Nanobody design against a DUF937 domain-containing protein

A leucine on one of the target's helices sat in the middle of this binding site, with several nanobody side chains gathered around it. The target was a DUF937 domain-containing protein from Hyphomicrobiales, and the binder was a 112-residue nanobody (VHH). Every structure and every effect on binding described here was computed, and none was measured.

Target sequence: MGILDGLLGNVLSALKGQGSSPEALGETLNKALANTQFGSLDGVLSQLQSSGLGTQVASWLGQGDNLPISADELRSALGNEQLQKLGTQLGIPMDQVGELLAKVLPPTVDKLSPDGMLKPPIGPTPG

Starting nanobody: EVQLVESGGGLVQAGGSLRLSCVASGITLAYGAHAWYRQPPGNERDWVATIYRSLLFYADSVKGRFTVSRDNAKNTLYLQMNSLEPEDTATYYCWDKGNKIWGQGTLVTVSS

Modelled complex:
């Protein structure tokens, strides 16, 4: 797939610890997650919260430093079936998906969560 | 200009309830991440609860007793605090991630 080849480079760089833009990784992850039961990064956050990892997620959404999350916690929370699907979409083995997410989810969620900032409405109050 | 204004704090006996409000102007609370923190006397500011879209997160120490919610029509964030304990005594702050802005705080004192 031509479109995914460029995005795969971002994934491989992140796995090698070379760093990648959180925006590029977020876009890649959302596209890959669309074909999982989670549907998006928001769906992953919901699953992590339901699995007892809400404190870690909240730190990524909040003030201060991001708490880490382990590959094992991610495998337990997300499940092997969905990690296999995500690995197929990302072009990496399932056992590397947990390591990838552990490395990139905290900074990606942290960077992407404030984009809902809007200026006050000039006209009628929004419903 | 973005502002967050907390209210609803006060003195309450242990076991009681309070509802805190955080009225926002200059932003729309329906978007982004917003949170309640608290600063006990002489201590650091601790995370209490977060709302992000439809997702709600709570610190273990308040889970089951506190509920965060949002009224989009009033552009107001709420923290319902039930079964209050003296350890909940703190100044409570609302926080907006997008602008990294705090409110002024509202003091909650829980007496035994």
């Amino acid at each position: 797939m031509g479109i995914l080849d460029g995005l795969l480079g971002n994934v491989l760089s992140a796995l090698k610890g070379q760093g990648s833009s959180p925006e590029a990784l977020g876009e890649t992850l959302n596209k890959a997650l669309a074909n999982t039961q989670f549907g998006s990064l928001d769906g992953v956050l919901s699953q992590l919260q339901s699995s007892g990892l809400g404190t870690q997620v909240a730190s990524w959404l909040g003030q201060g430093d991001n708490l880490p999350i382990s590959a094992d916690e991610l495998r337990s929370a997300l499940g092997n079936e969905q990690l296999q699907k995500l690995g197929t979409q990302l072009g990496i083995p399932m056992d590397q998906v947990g390591e990838l997410l552990a490395k990139v989810l905290p900074p990606t969620v942290d960077k992407l969560s404030p984009d809902g900032m809007l200026k006050p409405p000039i006209g009628p109050t929004p419903g | 200009e973005v502002q967050l204004v907390e209210s609803g704090g006060g003195l309450v006996q242990a076991g009681g309830s309070l509802r805190l409000s955080c009225v926002a102007s200059g932003i729309t609370l329906a978007y982004g991440a917003h949170a309640w923190y608290r600063q006990p006397p002489g201590n650091e500011r601790d995370w209490v609860a977060t709302i992000y879209r439809s997702l709600l997160f709570y610190a273990d120490s308040v889970k089951g007793r506190f509920t965060v919610s949002r009224d989009n029509a009033k552009n107001t964030l709420y923290l319902q605090m039930n079964s209050l304990e003296p350890e909940d005594t703190a100044t409570y702050y609302c926080w907006d991630k997008g602008n990294k802005i705090w409110g002024q705080g509202t003091l909650v004192t829980v007496s035994s």

Residues are numbered sequentially along each chain, without an antibody numbering scheme. In the starting model, the target's Leu61 was surrounded by the binder's Ala33 in CDR1, Thr50, Tyr52 and Phe57 in CDR2, and Lys97 in CDR3. The binder's Arg53 and Lys97 formed salt bridges with the target's Asp42 and Asp110, respectively. Each step altered the baseline, meaning the best design up to that point, and was compared with it.

Step 1 made the change F57A in CDR2, and the predicted interface was far worse than the baseline's. The binder's Phe57 had lain across a helical surface formed by the target's Gln49, Gly54, Val57, Ala58 and Leu61. With alanine there, the nanobody could not be placed reliably. A methyl group was probably too short to cover that surface, and the change was dropped.

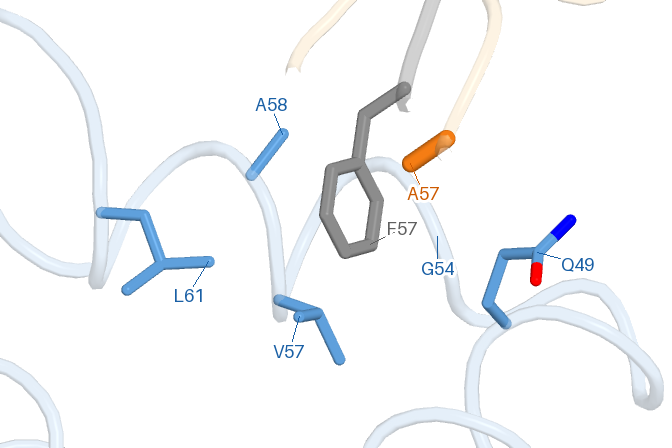
F57A, with the old side chain in gray, the new one in orange and the target's Gln49, Gly54, Val57, Ala58 and Leu61 in blue. The close-ups each come from a single predicted structure, whose polar contacts are dashed; a bond that most other predictions lack is treated as absent in the text.

Step 2 tried F57S, which, per the model, probably impaired recognition severely. Again no dependable complex emerged. Serine adds a hydroxyl but little length, so it presumably could not replace the phenylalanine's contacts either. Phe57 stayed.

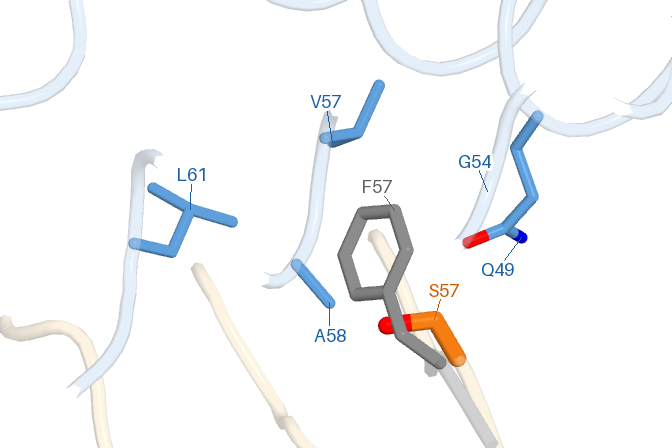
F57S beside the target's Gln49, Gly54, Val57, Ala58 and Leu61.

Step 3 introduced N99F in CDR3, which was predicted to boost affinity. Neither the asparagine nor the phenylalanine made a consistent contact with the target, so the contacts did not explain the gain. The position lay near the target's loop from Gly116 to Leu118. This variant became the baseline.

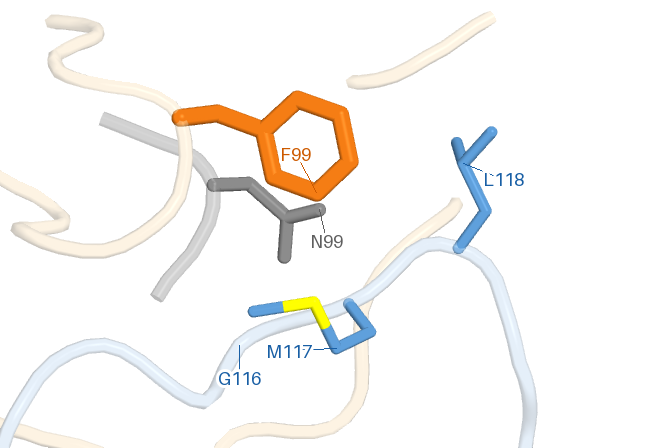
N99F near the target's Gly116, Met117 and Leu118.

In step 4, the Y52R variant was predicted to bind less strongly. The binder's Tyr52, in CDR2, had rested against the target's Leu61 and Ser113. Arginine kept the Leu61 contact and formed a salt bridge with Asp42, but the nanobody shifted. Its Trp95 gained a hydrogen bond to the target's Gln63, while its Ala33 lost a backbone hydrogen bond with Ser113 and its Lys97 left Pro114. The new charge pair apparently did not make up for the ring, and tyrosine was retained.

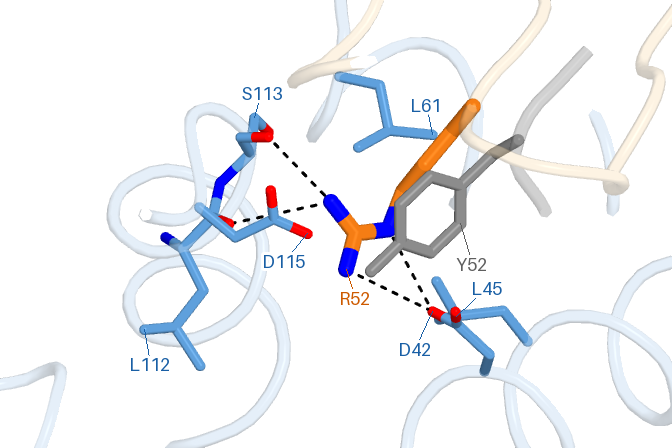
Y52R among the target's Asp42, Leu45, Leu61, Leu112 and Ser113.

Step 5 tested T28M in CDR1 and gave a predicted interface about equal to the baseline's. Threonine had only grazed the target's Pro120, whereas the longer methionine settled against Pro121. That added contact seemed to count for little, and the change was not adopted.

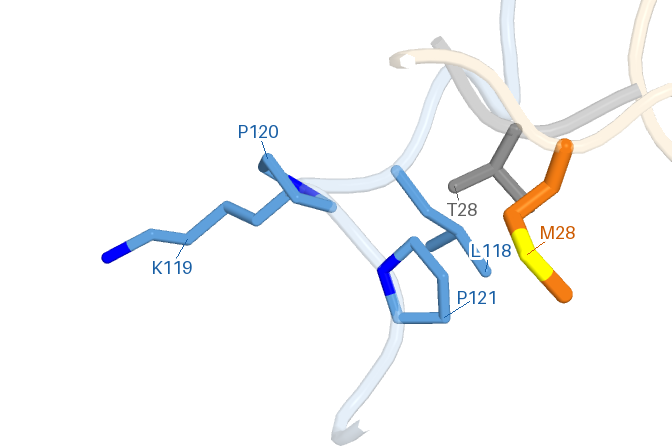
T28M alongside the target's Leu118, Lys119, Pro120 and Pro121.

Step 6 made Y52E, which the model indicated would greatly weaken recognition. The ring that had touched the target's Leu61 and Ser113 was gone, and no trustworthy binding position was found. A carboxylate is costly to bury against leucine, and the target's nearby Asp42 may also have repelled it. The variant was discarded.

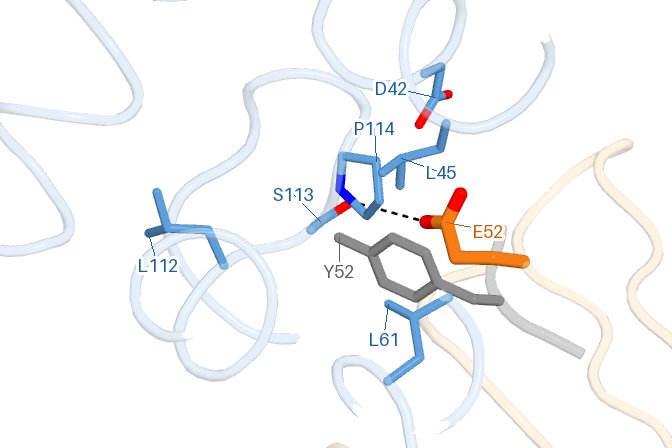
Y52E with the target's Asp42, Leu45, Leu61, Leu112 and Ser113.

Step 7 combined L55H in CDR2 with G98V in CDR3, and incorporating both was expected to reduce affinity sharply. The binder's Leu55 had leaned on the target's Asp42 and Leu45. Histidine instead made hydrogen bonds to Asp42 and Ser46 and no longer touched Leu45. Valine turned a faint contact with the target's Pro114 into a firm one, and the binder's Trp95 gained a hydrogen bond to Gln63. Losing nonpolar contact with Leu45 may have outweighed these additions, but the two effects could not be separated. Neither change was kept.

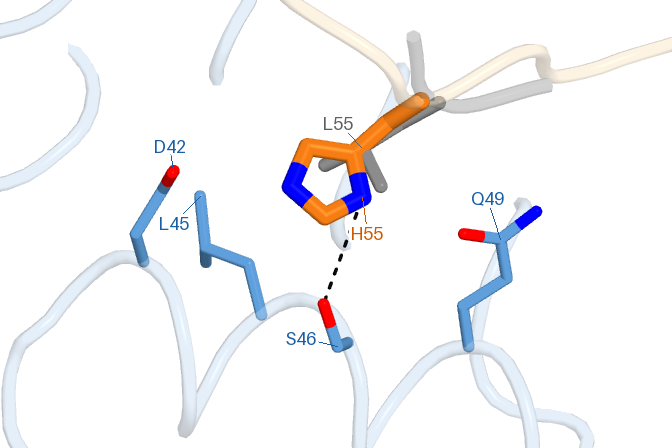
L55H facing the target's Asp42, Leu45, Ser46 and Gln49.

The L55G variant of step 8 was modelled as binding far less strongly. Glycine left no side chain to meet the target's Asp42 and Leu45, and the model could not settle on a complex. The leucine probably supplied useful nonpolar cover, although glycine may also have loosened CDR2. The baseline kept Leu55.

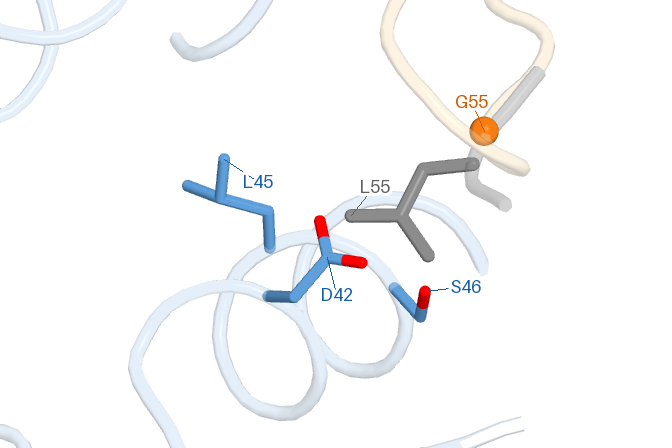
L55G next to the target's Asp42, Leu45 and Ser46.

Step 9 paired L56R with F57Y in CDR2, and the predicted interface fell well below the baseline's. The binder's Leu56 had hydrogen-bonded to the target's Gln49 through its backbone, next to the surface covered by Phe57. The double variant had no reliable placement. The new charge, the added hydroxyl or both could have been responsible, and the pair was set aside.

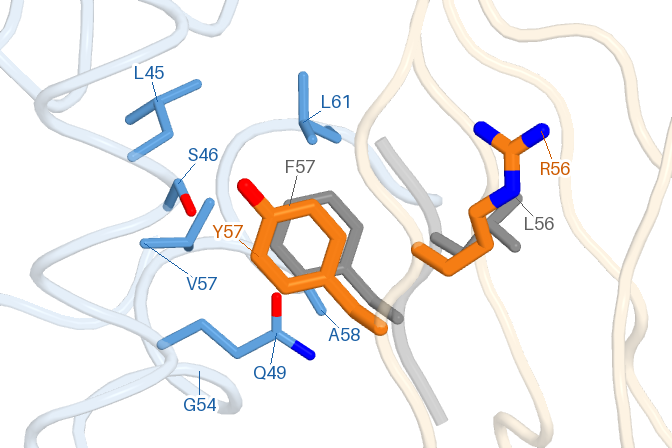
L56R and F57Y with the target's Leu45, Gln49, Gly54, Val57, Ala58 and Leu61.

Step 10 tried T50G in CDR2, which, according to the model, probably did serious harm to recognition. Threonine had touched the target's Leu61, while glycine made no lasting contact, and the nanobody moved. Its Tyr52 gained a hydrogen bond to the target's Asp42 and its Lys97 one to the backbone of Asp110, but its Ala33 lost the bond with Ser113. The threonine likely filled space beside Leu61 and helped seat the binder, and it remained in place.

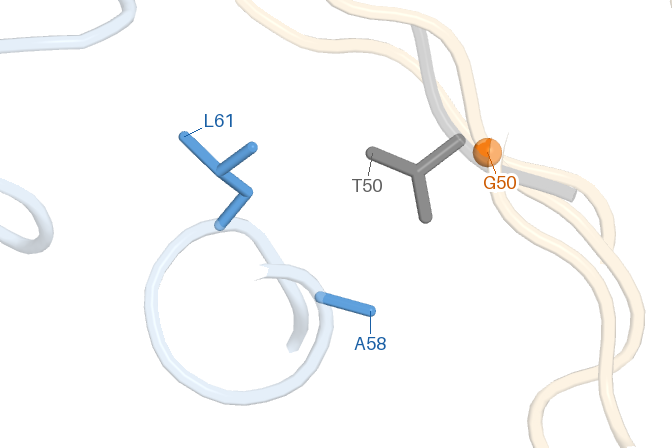
T50G near the target's Ala58 and Leu61.

Step 11 introduced Y52K, which was predicted to cut affinity heavily. With lysine replacing the ring against the target's Leu61 and Ser113, no convincing complex formed in the model. Charges of both signs had now fared worse than tyrosine, suggesting that this spot preferred a broad, uncharged side chain. The baseline did not change.

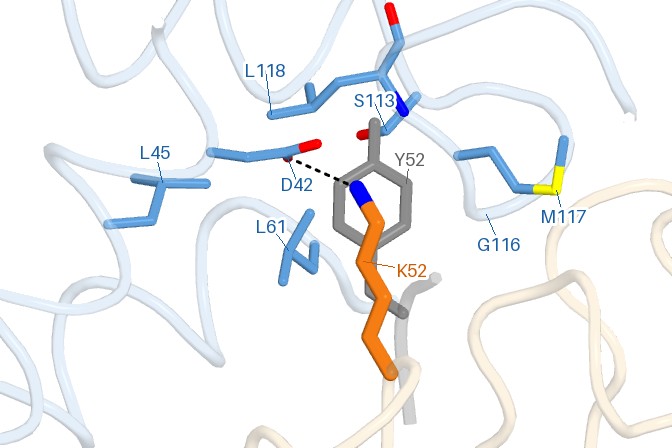
Y52K among the target's Asp42, Leu45, Leu61, Ser113 and Leu118.

In step 12, the W95T variant was computed to bind much less strongly. The binder's Trp95, in CDR3, had lain against the target's loop residues Gly62 and Gln63. Threonine only brushed Gln63, although the backbone of the binder's Asp96 gained a hydrogen bond to it. Glycine leaves the main chain exposed, and a flat indole was probably much better at covering it. Tryptophan was kept.

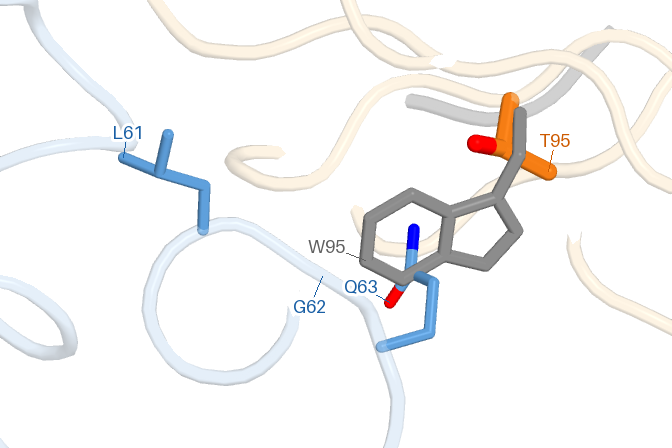
W95T beside the target's Leu61, Gly62 and Gln63.

Step 13 made R53F in CDR2, giving a predicted interface much poorer than the baseline's. Arginine had lain against the target's Asp42 and formed a salt bridge with it, whereas phenylalanine met Lys119 instead. The binder's Tyr52 picked up a contact with Leu118, and its Ala33 lost the backbone bond with Ser113. The charge pair likely helped hold CDR2 in position, and the change was rejected.

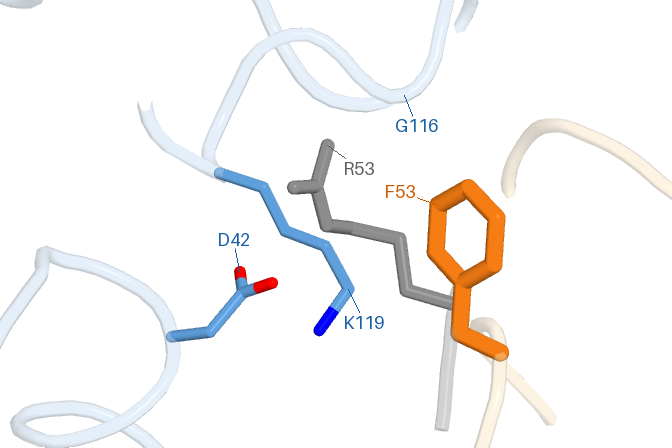
R53F with the target's Asp42, Gly116 and Lys119.

Step 14 tested K97G in CDR3, which, per the model, probably impaired recognition. Lysine had run past the target's Leu61, Ser113 and Pro114, hydrogen-bonded to the backbone of Trp60 and formed a salt bridge with Asp110. Glycine kept only a light touch on Pro114, and the bond between the binder's Ala33 and Ser113 also disappeared. Lysine appeared to suit the spot by offering both a nonpolar stem and a charged tip, and it stayed.

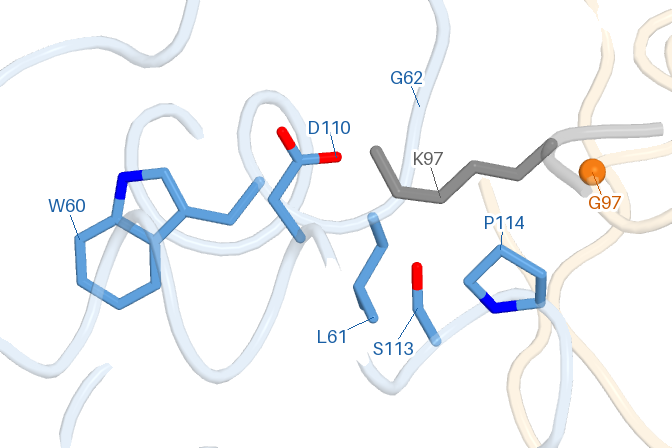
K97G amid the target's Trp60, Leu61, Asp110, Ser113 and Pro114.

Step 15 combined Y31N in CDR1 with G98A in CDR3, and together they were expected to raise affinity. Tyrosine had touched the target's Pro121, while asparagine had no regular partner. Alanine made firm contact with the target's Pro114, which glycine had scarcely reached. The methyl group may have helped, but valine had also reached Pro114 in the much poorer pair of step 7, and neither change here was tested alone. Both entered the baseline.

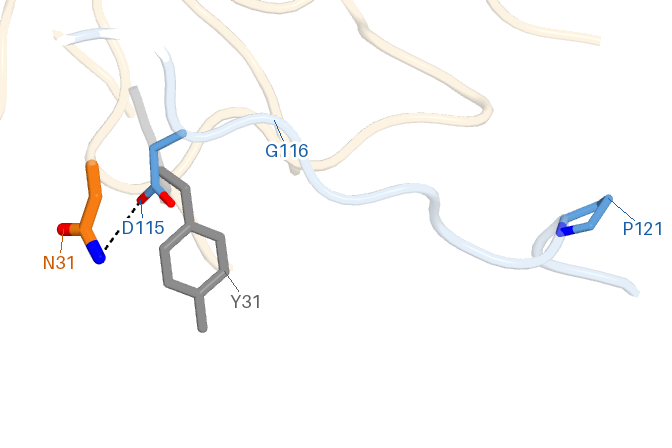
Y31N near the target's Asp115, Gly116 and Pro121.

The Y52W variant of step 16 was predicted to bind more strongly. In this baseline, Tyr52 touched the target's Leu45, Leu61 and Ser113. Tryptophan kept those contacts and extended to Val109 and Leu112, probably filling the nonpolar hollow between the helices more completely. CDR1 also engaged a target loop: the binder's Thr28 hydrogen-bonded to the backbone of Met117 and touched Lys119, and its Ala30 met Asp115. The change was carried forward.

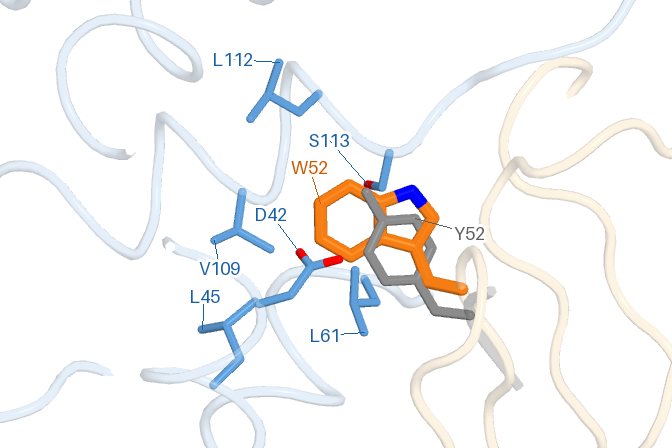
Y52W among the target's Leu45, Leu61, Val109, Leu112 and Ser113.

Step 17 paired I27F with T28M in CDR1, and the predicted interface roughly matched the baseline's. Phenylalanine rested on the target's Leu118, which isoleucine had only skimmed. Methionine preserved the main-chain hydrogen bond with Met117 and the contacts with Met117 and Lys119, but lacked threonine's side-chain bond. Elsewhere, the binder's Tyr58 lost its backbone bond to the target's Gln49, its Ala98 left Asp115 and its Phe99 left Met117. Gains and losses may have cancelled, and the pair was not taken up.

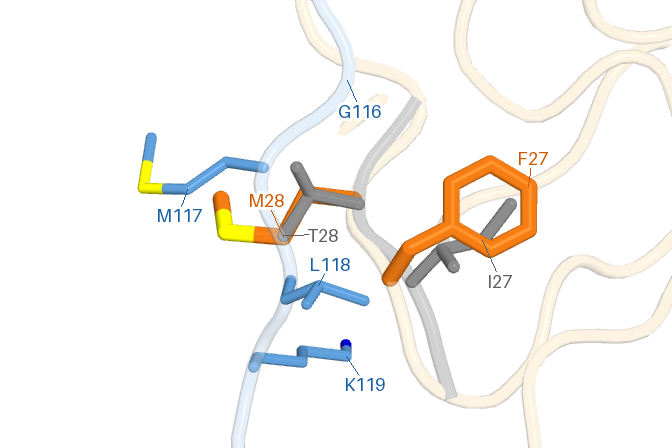
I27F and T28M along the target's Gly116, Met117, Leu118 and Lys119.

Step 18 tried S54T in CDR2, which in the model probably left recognition intact. Neither residue had a stable contact with the target, so an extra methyl group presumably mattered little. The binder's Phe57 gained a contact with the target's Gly54, and its Tyr58 lost the bond to Gln49. Serine was retained.

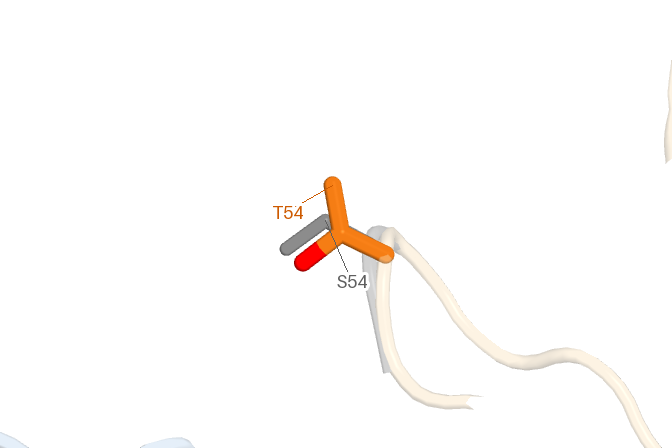
S54T, with no target residue close enough to be drawn.

Step 19 introduced F57N, which was predicted to leave affinity about the same. Phenylalanine had touched the target's Gln49, Val57 and Leu61. Asparagine lay against Gln49 and Gly54 and hydrogen-bonded to the Gly54 backbone. The binder's Leu55 traded its Asp42 contact for Ser46 and Gln49, and its Tyr58 lost the bond to Gln49. An aromatic ring was therefore dispensable here, perhaps because the amide reached a partner that alanine and serine could not, or because this baseline was better supported elsewhere. Phe57 was kept.

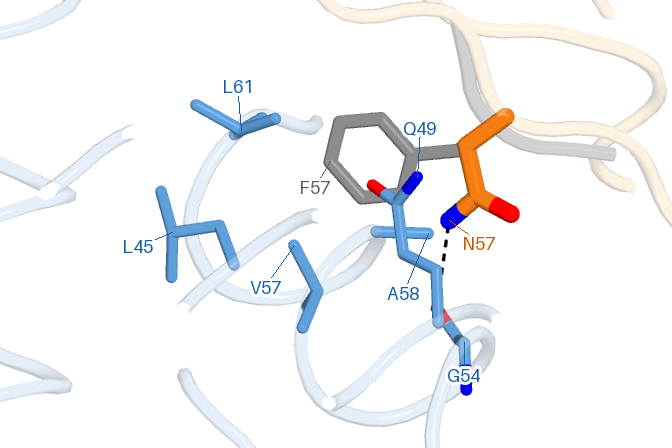
F57N beside the target's Gln49, Gly54, Val57, Ala58 and Leu61.

The best design overall came from step 16 and carried Y31N, Y52W, G98A and N99F. It was predicted to bind far better than the starting nanobody, and its interface was modelled with confidence. In that model, the binder's Phe99 lay against the target's Gly116, Met117 and Leu118, a contact not seen consistently when the change was first made.

Final nanobody: EVQLVESGGGLVQAGGSLRLSCVASGITLANGAHAWYRQPPGNERDWVATIWRSLLFYADSVKGRFTVSRDNAKNTLYLQMNSLEPEDTATYYCWDKAFKIWGQGTLVTVSS

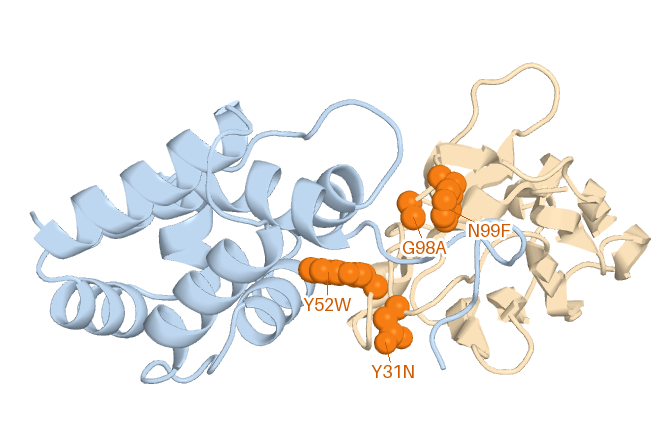
The final complex, with the target in pale blue, the binder in pale orange and the side chains that differ from the start as orange spheres.

For this target, the predictions favored close, largely nonpolar cover around its Leu61. At binder position 52 they favored a large aromatic residue, with tryptophan best because it apparently also reached the target's Val109 and Leu112. Around that center, they favored the binder's Thr50 against Leu61, Leu55 against Leu45, and Trp95 over Gly62 and Gln63. Position 57 accepted phenylalanine or, in the improved design, a hydrogen-bonding asparagine. Positive side chains were preferred opposite the acidic residues, with the binder's Arg53 at the target's Asp42 and Lys97 at Asp110.

Toward the target's loop from Pro114 to Lys119, the predictions favored phenylalanine at binder position 99 and the combination of Asn31 and Ala98. Binder positions 28 and 54 tolerated the changes tried without benefiting. The predictions argued against a charge at position 52, alanine or serine at 57, shrinking the side chains at 50, 55, 95 or 97, and giving up the salt bridge at 53. New hydrogen bonds or salt bridges did not rescue most of the variants that gained them while losing established contacts.